User: The target is a DUF2551 domain-containing protein from Archaeoglobi: MREVVERLKAYLARDRTGLRRELLLIFLQGGKYSSSEIHDLLKSKGYDVNQKGVSAMIGIIGSRLGIIKSEGGDKRKYYLKKEYVELVREIVEANL

The starting design is a 91-residue minibinder: SSKMAKAKKLISKFAARVKRQMKKHRKYYKRLYKKKGLKGAFRLAFRRFFRTAAYLLRYKGLSSRKALKLLRRKLRKVIRKFMRKIKKASQ

Here is the predicted structure of the unmutated complex.
């Protein structure tokens, strides 16, 4: 838990544009999302990001932060691990 | 009401944090101003902070039409003041 806290703080500390915060905010809505759905949501919110960039961000959140799960076969859906939802919300609030 | 009093306190905290965050990333907002002008930089900054703050109000059960109106007013004031300082320093 402490190690994830520090990694998540560092992740958001580098978030100049708010893109990383917006990604976490999408997950905080509680849904399960494919990478293409996340890409569409971010573009609809005015972020200039391509599909490769979205996939890279999801990969970092999955492999380095360890805060998301995936499910499904052909069309992977991603969502926050239950045990990290409150932590993510607290850190997003602290780094408004 | 008691809910609105709590919302006002939280919104004031959000406004202070936005000011702090924008100062922390001053170089980015200076670049944004040069690229997008005053209106463009303001609009992008406002959208960034408003979405997160509005979500937090909803999560805490403090969202209402009045609370969101106050949030918009407070964030616009803080962000506009900061961006005008960036414009003045860039002349």
């Amino acid at each position: 838990m402490r190690e994830v806290v520090e990694r998540l703080k560092a992740y958001l500390a580098r978030d100049r544009t708010g893109l990383r915060r917006e990604l976490l905010l999408i997950f905080l809505q509680g849904g399960k999302y494919s990478s293409s759905e996340i890409h569409d949501l971010l573009k609809s919110k005015g972020y200039d990001v391509n599909q490769k960039g979205v996939s890279a961000m999801i990969g970092i959140i999955g492999s380095r932060l360890g805060i998301i799960k995936s499910e499904g076969g052909d069309k992977r859906k991603y969502y926050l691990k239950k045990e990290y939802v409150e932590l993510v919300r607290e850190i997003v609030e602290a780094n408004l | 009401s008691s809910k609105m009093a709590k919302a006002k306190k939280l919104i004031s905290k959000f406004a202070a944090r936005v000011k702090r965050q924008m100062k922390k990333h001053r170089k980015y907002y200076k670049r944004l101003y040069k690229k997008k002008g005053l209106k463009g930089a303001f609009r992008l900054a406002f959208r960034r902070f408003f979405r997160t703050a509005a979500y937090l109000l909803r999560y805490k059960g403090l969202s209402s039409r009045k609370a969101l109106k106050l949030l918009r007013r407070k964030l616009r004031k803080v962000i506009r003041k900061f961006m005008r300082k960036i414009k003045k320093a860039s002349q």

Where do they meet?

Reply: Mainly through its first and third helices, the binder covers target residues around R16 to L28, K45, and E86 to the terminal L96. All structures and outcomes here are computed, and none has been verified by experiment.

User: Each candidate is compared with the best design so far, the template. What does the binder change R17H do?

Reply: R17, in the first helix, hydrogen-bonds to the target's E93 backbone and rests against its L96. Predicted binding is greatly reduced, with no reliable placement. Histidine may be too short to reach that backbone.

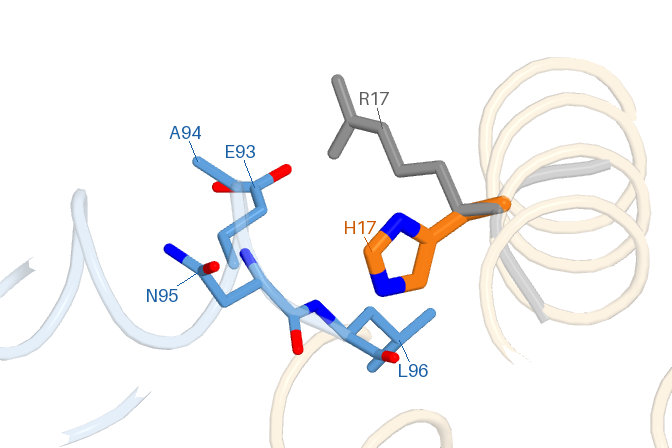
R17H near target E93 and L96, with the old side chain gray, the new one orange and target residues blue. Dashes in these pictures mark polar contacts in a single prediction; only those that persist from model to model count as bonds in the text.

User: And F49L, in the third helix?

Reply: F49 lies against target L96. Predicted binding is essentially unchanged, so the template stays. Leucine only grazes target R21 and L96, suggesting that the ring is dispensable.

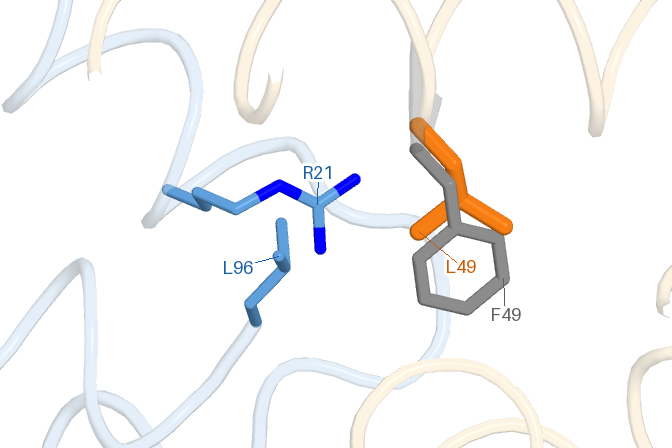
F49L beside target R21 and L96.

User: What about F14L, R17Y and Y28K together?

Reply: F14 and R17 contact target E93 and L96, while Y28, in the second helix, touches target R16 and T17. The calculation strongly disfavors this candidate. No dependable pose emerges, and the changes cannot be judged separately here.

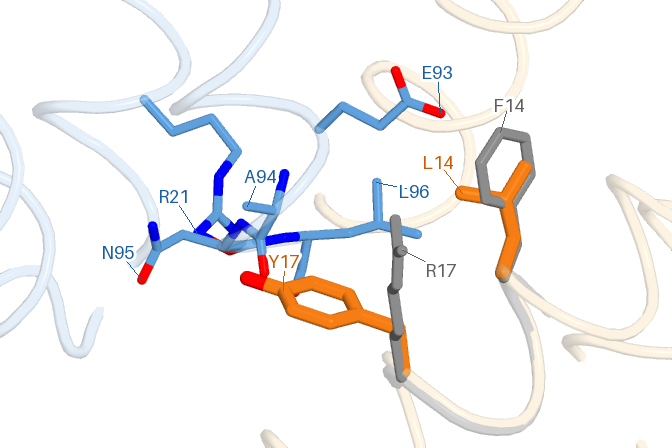
R17Y and F14L near target E93 and L96.

User: How does A53H fare?

Reply: A53, in the third helix, only brushes target L96. Histidine is computed to be highly unfavorable and leaves the docking uncertain, perhaps because there is little room for a ring.

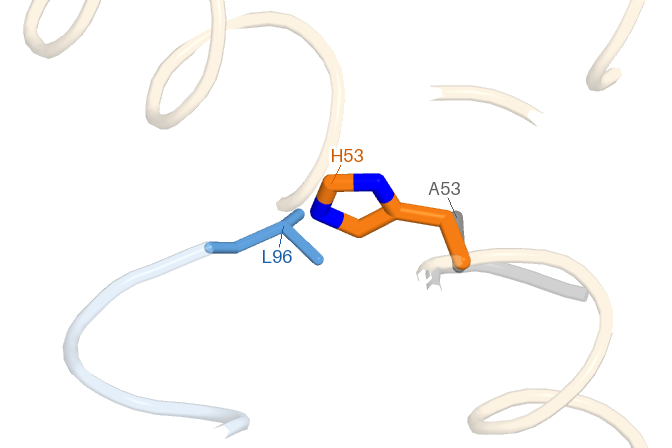
A53H beside target L96.

User: What happens with F14L, R20K and Q21K?

Reply: In the first helix, F14 touches target E93 and L96, R20 has no lasting partner, and Q21 touches target L96 and hydrogen-bonds to the N95 backbone. This candidate is predicted to bind more tightly and becomes the template. L14 keeps the L96 contact, while K21 bonds to the backbones of both N95 and L96, despite the target's positive R21 nearby. That bonding may help, though no change is isolated.

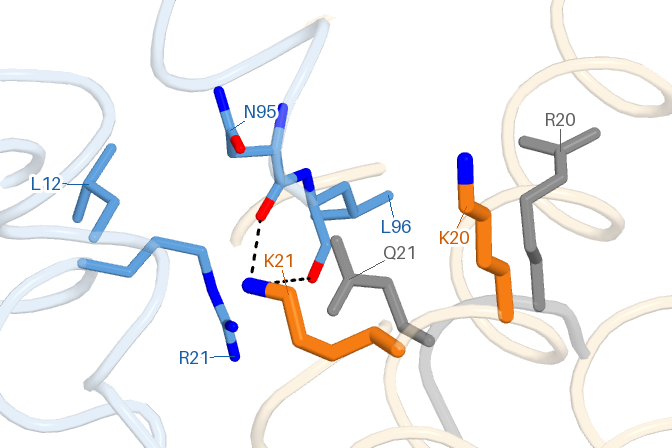
Q21K and R20K near target R21, N95 and L96.

User: And Y28W?

Reply: Y28 leans on the target loop at R16 and T17. Tryptophan underperforms in silico. It keeps R16 but loses T17, and binder K24 and H25 lose contacts too, so the larger ring may unsettle this edge.

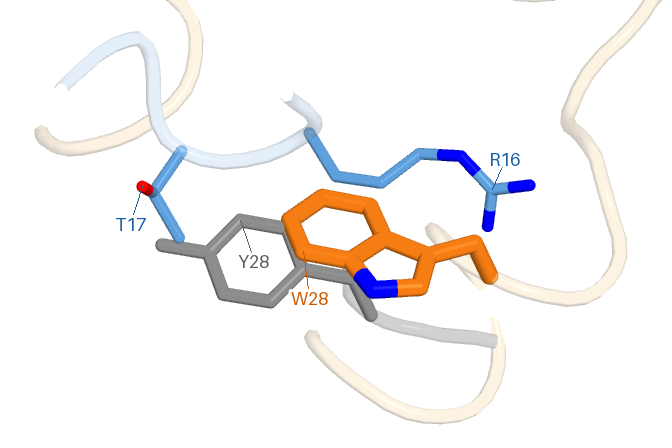
Y28W beside target R16 and T17.

User: What does R17Y do alone?

Reply: R17 bonds to the target's E93 backbone and now touches its A94. Predicted binding falls sharply, and the complex is poorly defined. As with histidine, a ring probably cannot replace arginine's long, flexible hydrogen-bond donor.

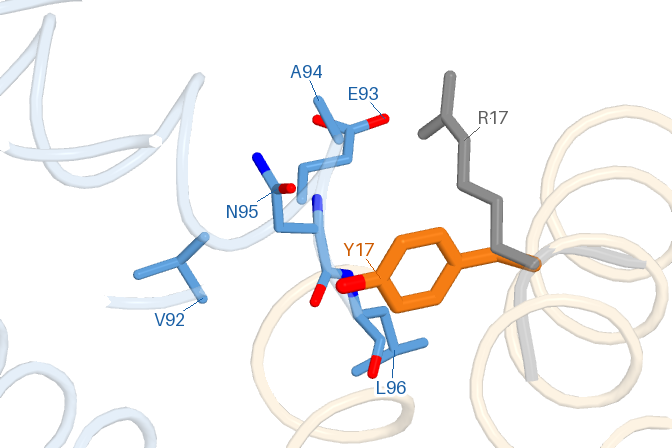
R17Y near target E93 and A94.

User: What about Y55M?

Reply: Y55, in the third helix, sits against target L25, L28 and R89, hydrogen-bonding to the last. Methionine is heavily disfavored by the calculation, with no trustworthy pose. The patch probably suits a broad ring with a polar tip.

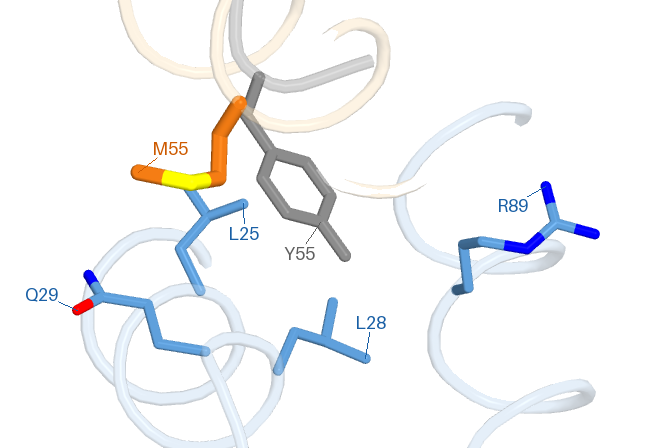
Y55M among target L25, L28 and R89.

User: And its neighbor, L56Y?

Reply: L56 touches target E93. Predicted binding is improved, and the change joins the template. Tyrosine lies across target R89, V92 and E93 and hydrogen-bonds to the R89 and E93 backbones. Its wider surface and hydroxyl plausibly outweigh the packing lost by binder V18 and Y55.

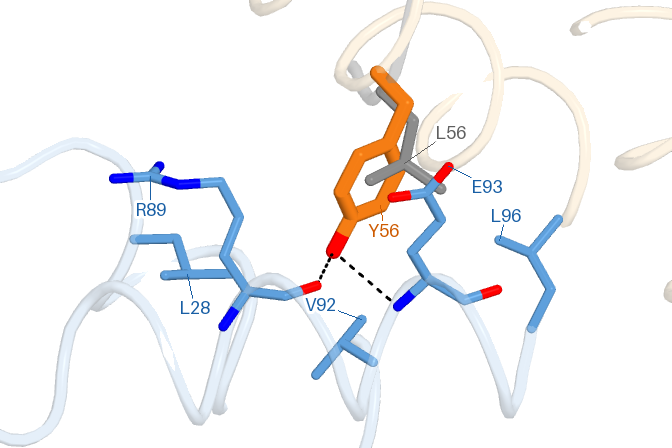
L56Y beside target R89, V92 and E93.

User: How does Y28W behave on this template?

Reply: Y28 still contacts target R16 and T17. The candidate is predicted to bind much more weakly. Tryptophan again loses T17, and binder L14, R17 and K21 each give up a contact, suggesting that the bulk shifts the first helix.

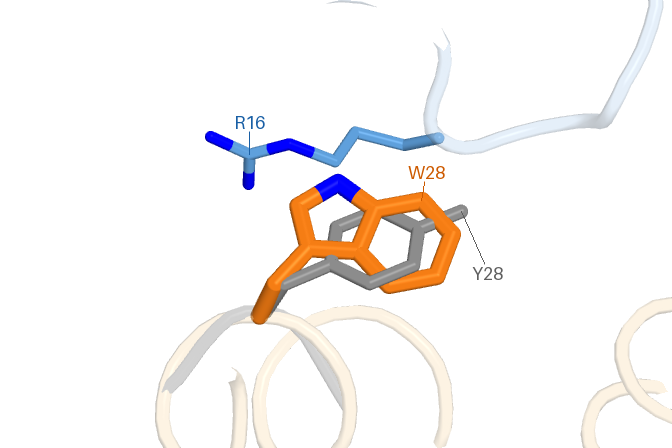
Y28W beside target R16.

User: What about T52F?

Reply: T52, in the third helix, hydrogen-bonds to target R21 and nestles against it and L96. Phenylalanine is computed to be very unfavorable, with no convincing placement. It lacks the hydroxyl and probably crowds the middle of the interface.

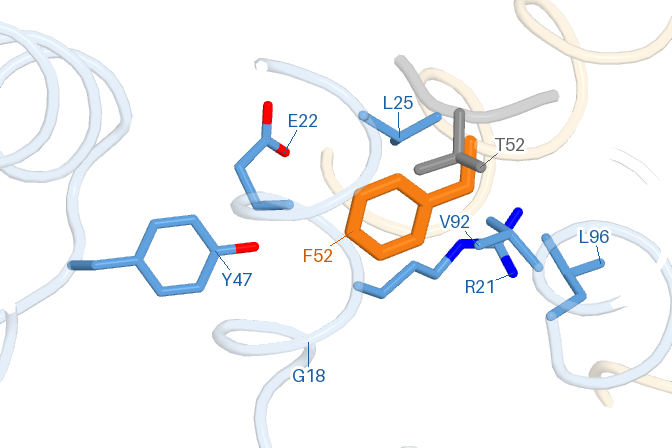
T52F among target R21, E22, L25 and L96.

User: And the reversal L14F?

Reply: L14 touches target L96. Predicted binding stays about level, so leucine remains. Phenylalanine regains target E93, while binder R17 loses a salt bridge to it. Either hydrophobic residue seems adequate, hinting that F14L did not drive the earlier gain.

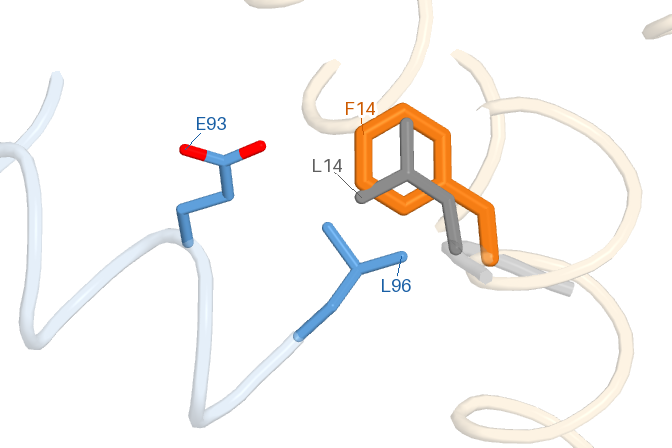
L14F beside target E93 and L96.

User: What do R31T, Y56W and R58K do together?

Reply: R31 sits near the like-charged target R16, Y56 bonds to the target's R89 and E93 backbones, and R58 skims target Q29. The combination badly underperforms in silico and has no settled pose. Losing the Y56 hydroxyl is one possible cause, but any of the changes could contribute.

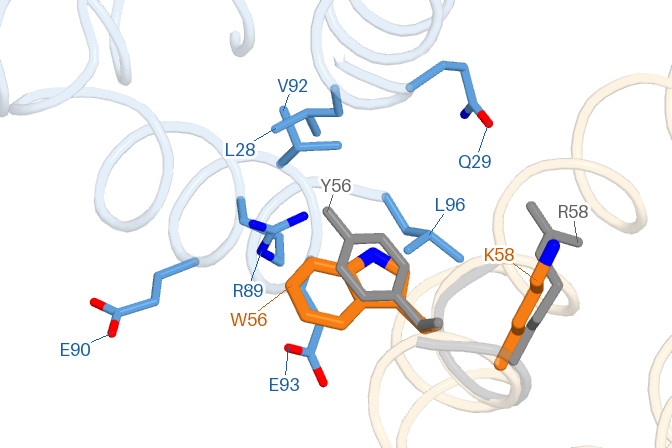
Y56W and R58K near target Q29, R89 and E93.

User: How about R48S?

Reply: R48, in the third helix, bonds to the backbones of target T17 and G46 and touches Y47. Serine is strongly favored by the calculation and enters the template. It hydrogen-bonds to target R21, E22 and Y47, with its backbone also bonding to R21, and binder V18, L44 and R51 gain contacts. A small polar residue probably lets the helix seat more closely.

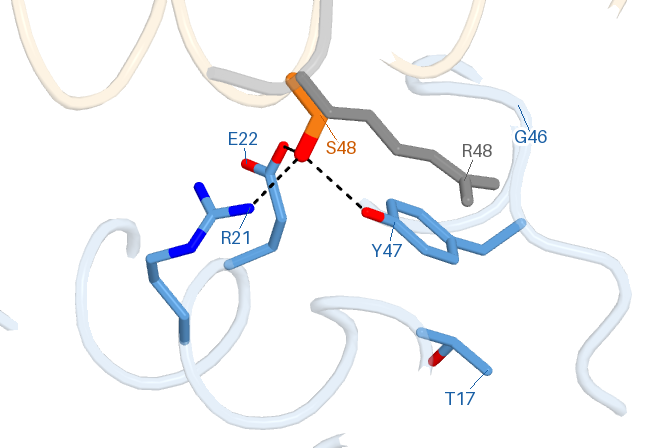
R48S among target R21, E22 and Y47.

User: And Y59F?

Reply: Y59, further along that helix, hydrogen-bonds to target E86 and R89 and rests on R89. Predicted binding hardly moves, and the template keeps tyrosine. Phenylalanine preserves the packing without the bonds, so the hydroxyl appears to add little.

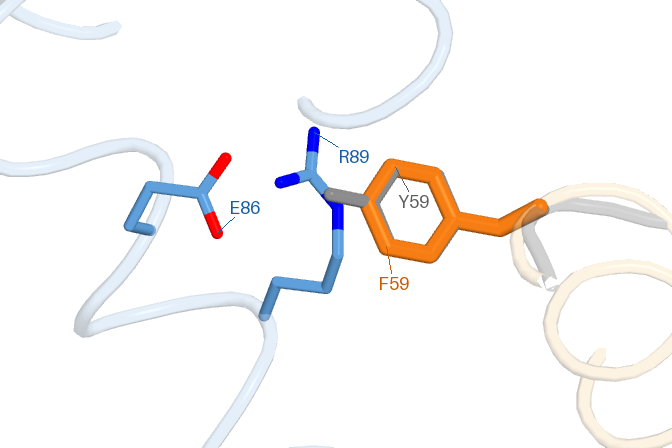
Y59F beside target E86 and R89.

User: What does R58M do?

Reply: R58 has no persistent contact with the target. Methionine is predicted to bind far more weakly, with an uncertain pose. The contacts do not explain this.

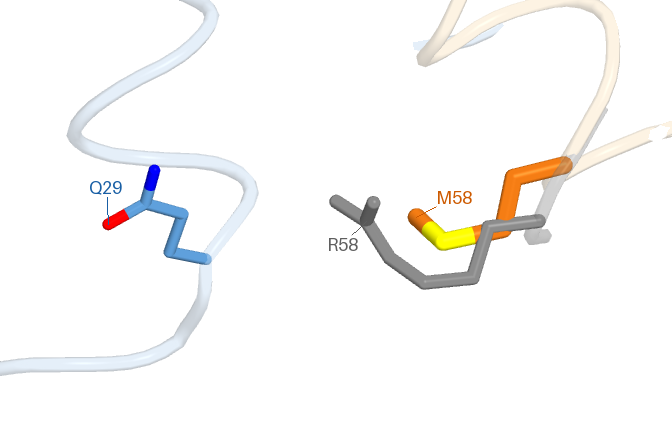
R58M near target Q29.

User: What about V18Y, K21I and R51D?

Reply: V18 and K21 touch target L96, and K21 bonds to the N95 backbone. R51 forms a salt bridge with target E22 and bonds to the K45 backbone. Predicted binding is severely reduced, and no clear docking emerges. Aspartate could repel E22, isoleucine's side chain cannot hydrogen-bond, and tyrosine may crowd L96, but their shares are unknown.

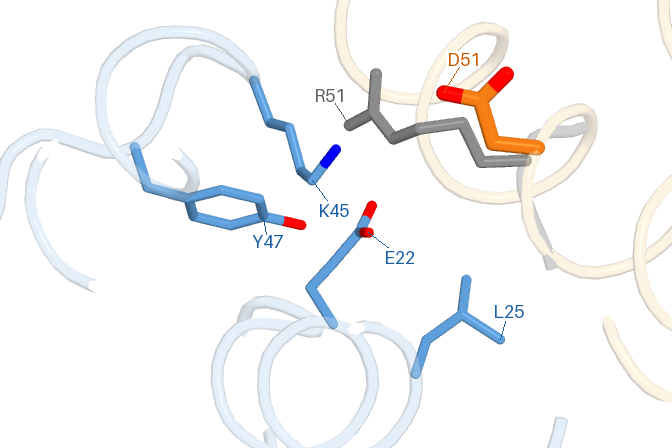
R51D near target E22 and K45.

User: And R51W, A53R and Y55A?

Reply: R51 pairs with target E22, A53 lightly touches target L96, and Y55 covers target L25, L28 and R89. This set is computed to be strongly unfavorable, without a reliable pose. It removes a salt bridge and an aromatic contact and enlarges a small residue, any of which might be responsible.

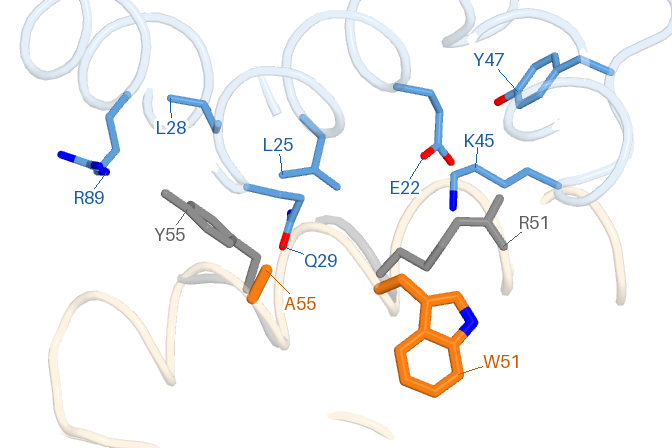
R51W and Y55A near target E22, L25, L28 and R89.

User: Which design comes out best overall?

Reply: The template carrying F14L, R20K, Q21K, R48S and L56Y: SSKMAKAKKLISKLAARVKKKMKKHRKYYKRLYKKKGLKGAFRLAFRSFFRTAAYYLRYKGLSSRKALKLLRRKLRKVIRKFMRKIKKASQ

It far outperforms the starting design in silico, and its interface is predicted with confidence.

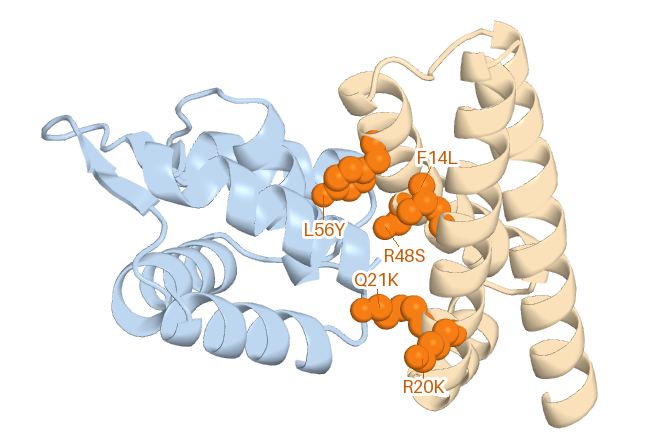
The final complex, with the target pale blue, the binder pale orange and changed side chains as orange spheres.

User: What does this target want from a binder?

Reply: The predictions favor a third helix with small hydroxyl-bearing residues, S48 and T52, facing target R21, and a positive R51 beside target E22. They favor tyrosines at binder positions 55 and 56, combining packing and hydrogen bonds across target L25, L28, R89, V92 and E93. From the first helix, the long donors R17 and K21 reach the target's terminal backbone, while Y28 in the second covers the target's R16 and T17.

Binder positions 14 and 49 accept leucine or phenylalanine near target L96, and position 59 accepts tyrosine or phenylalanine. The calculations argue against histidine or tyrosine at binder position 17, tryptophan at 28, bulky rings at 52 and 53, and methionine at 55 or 58.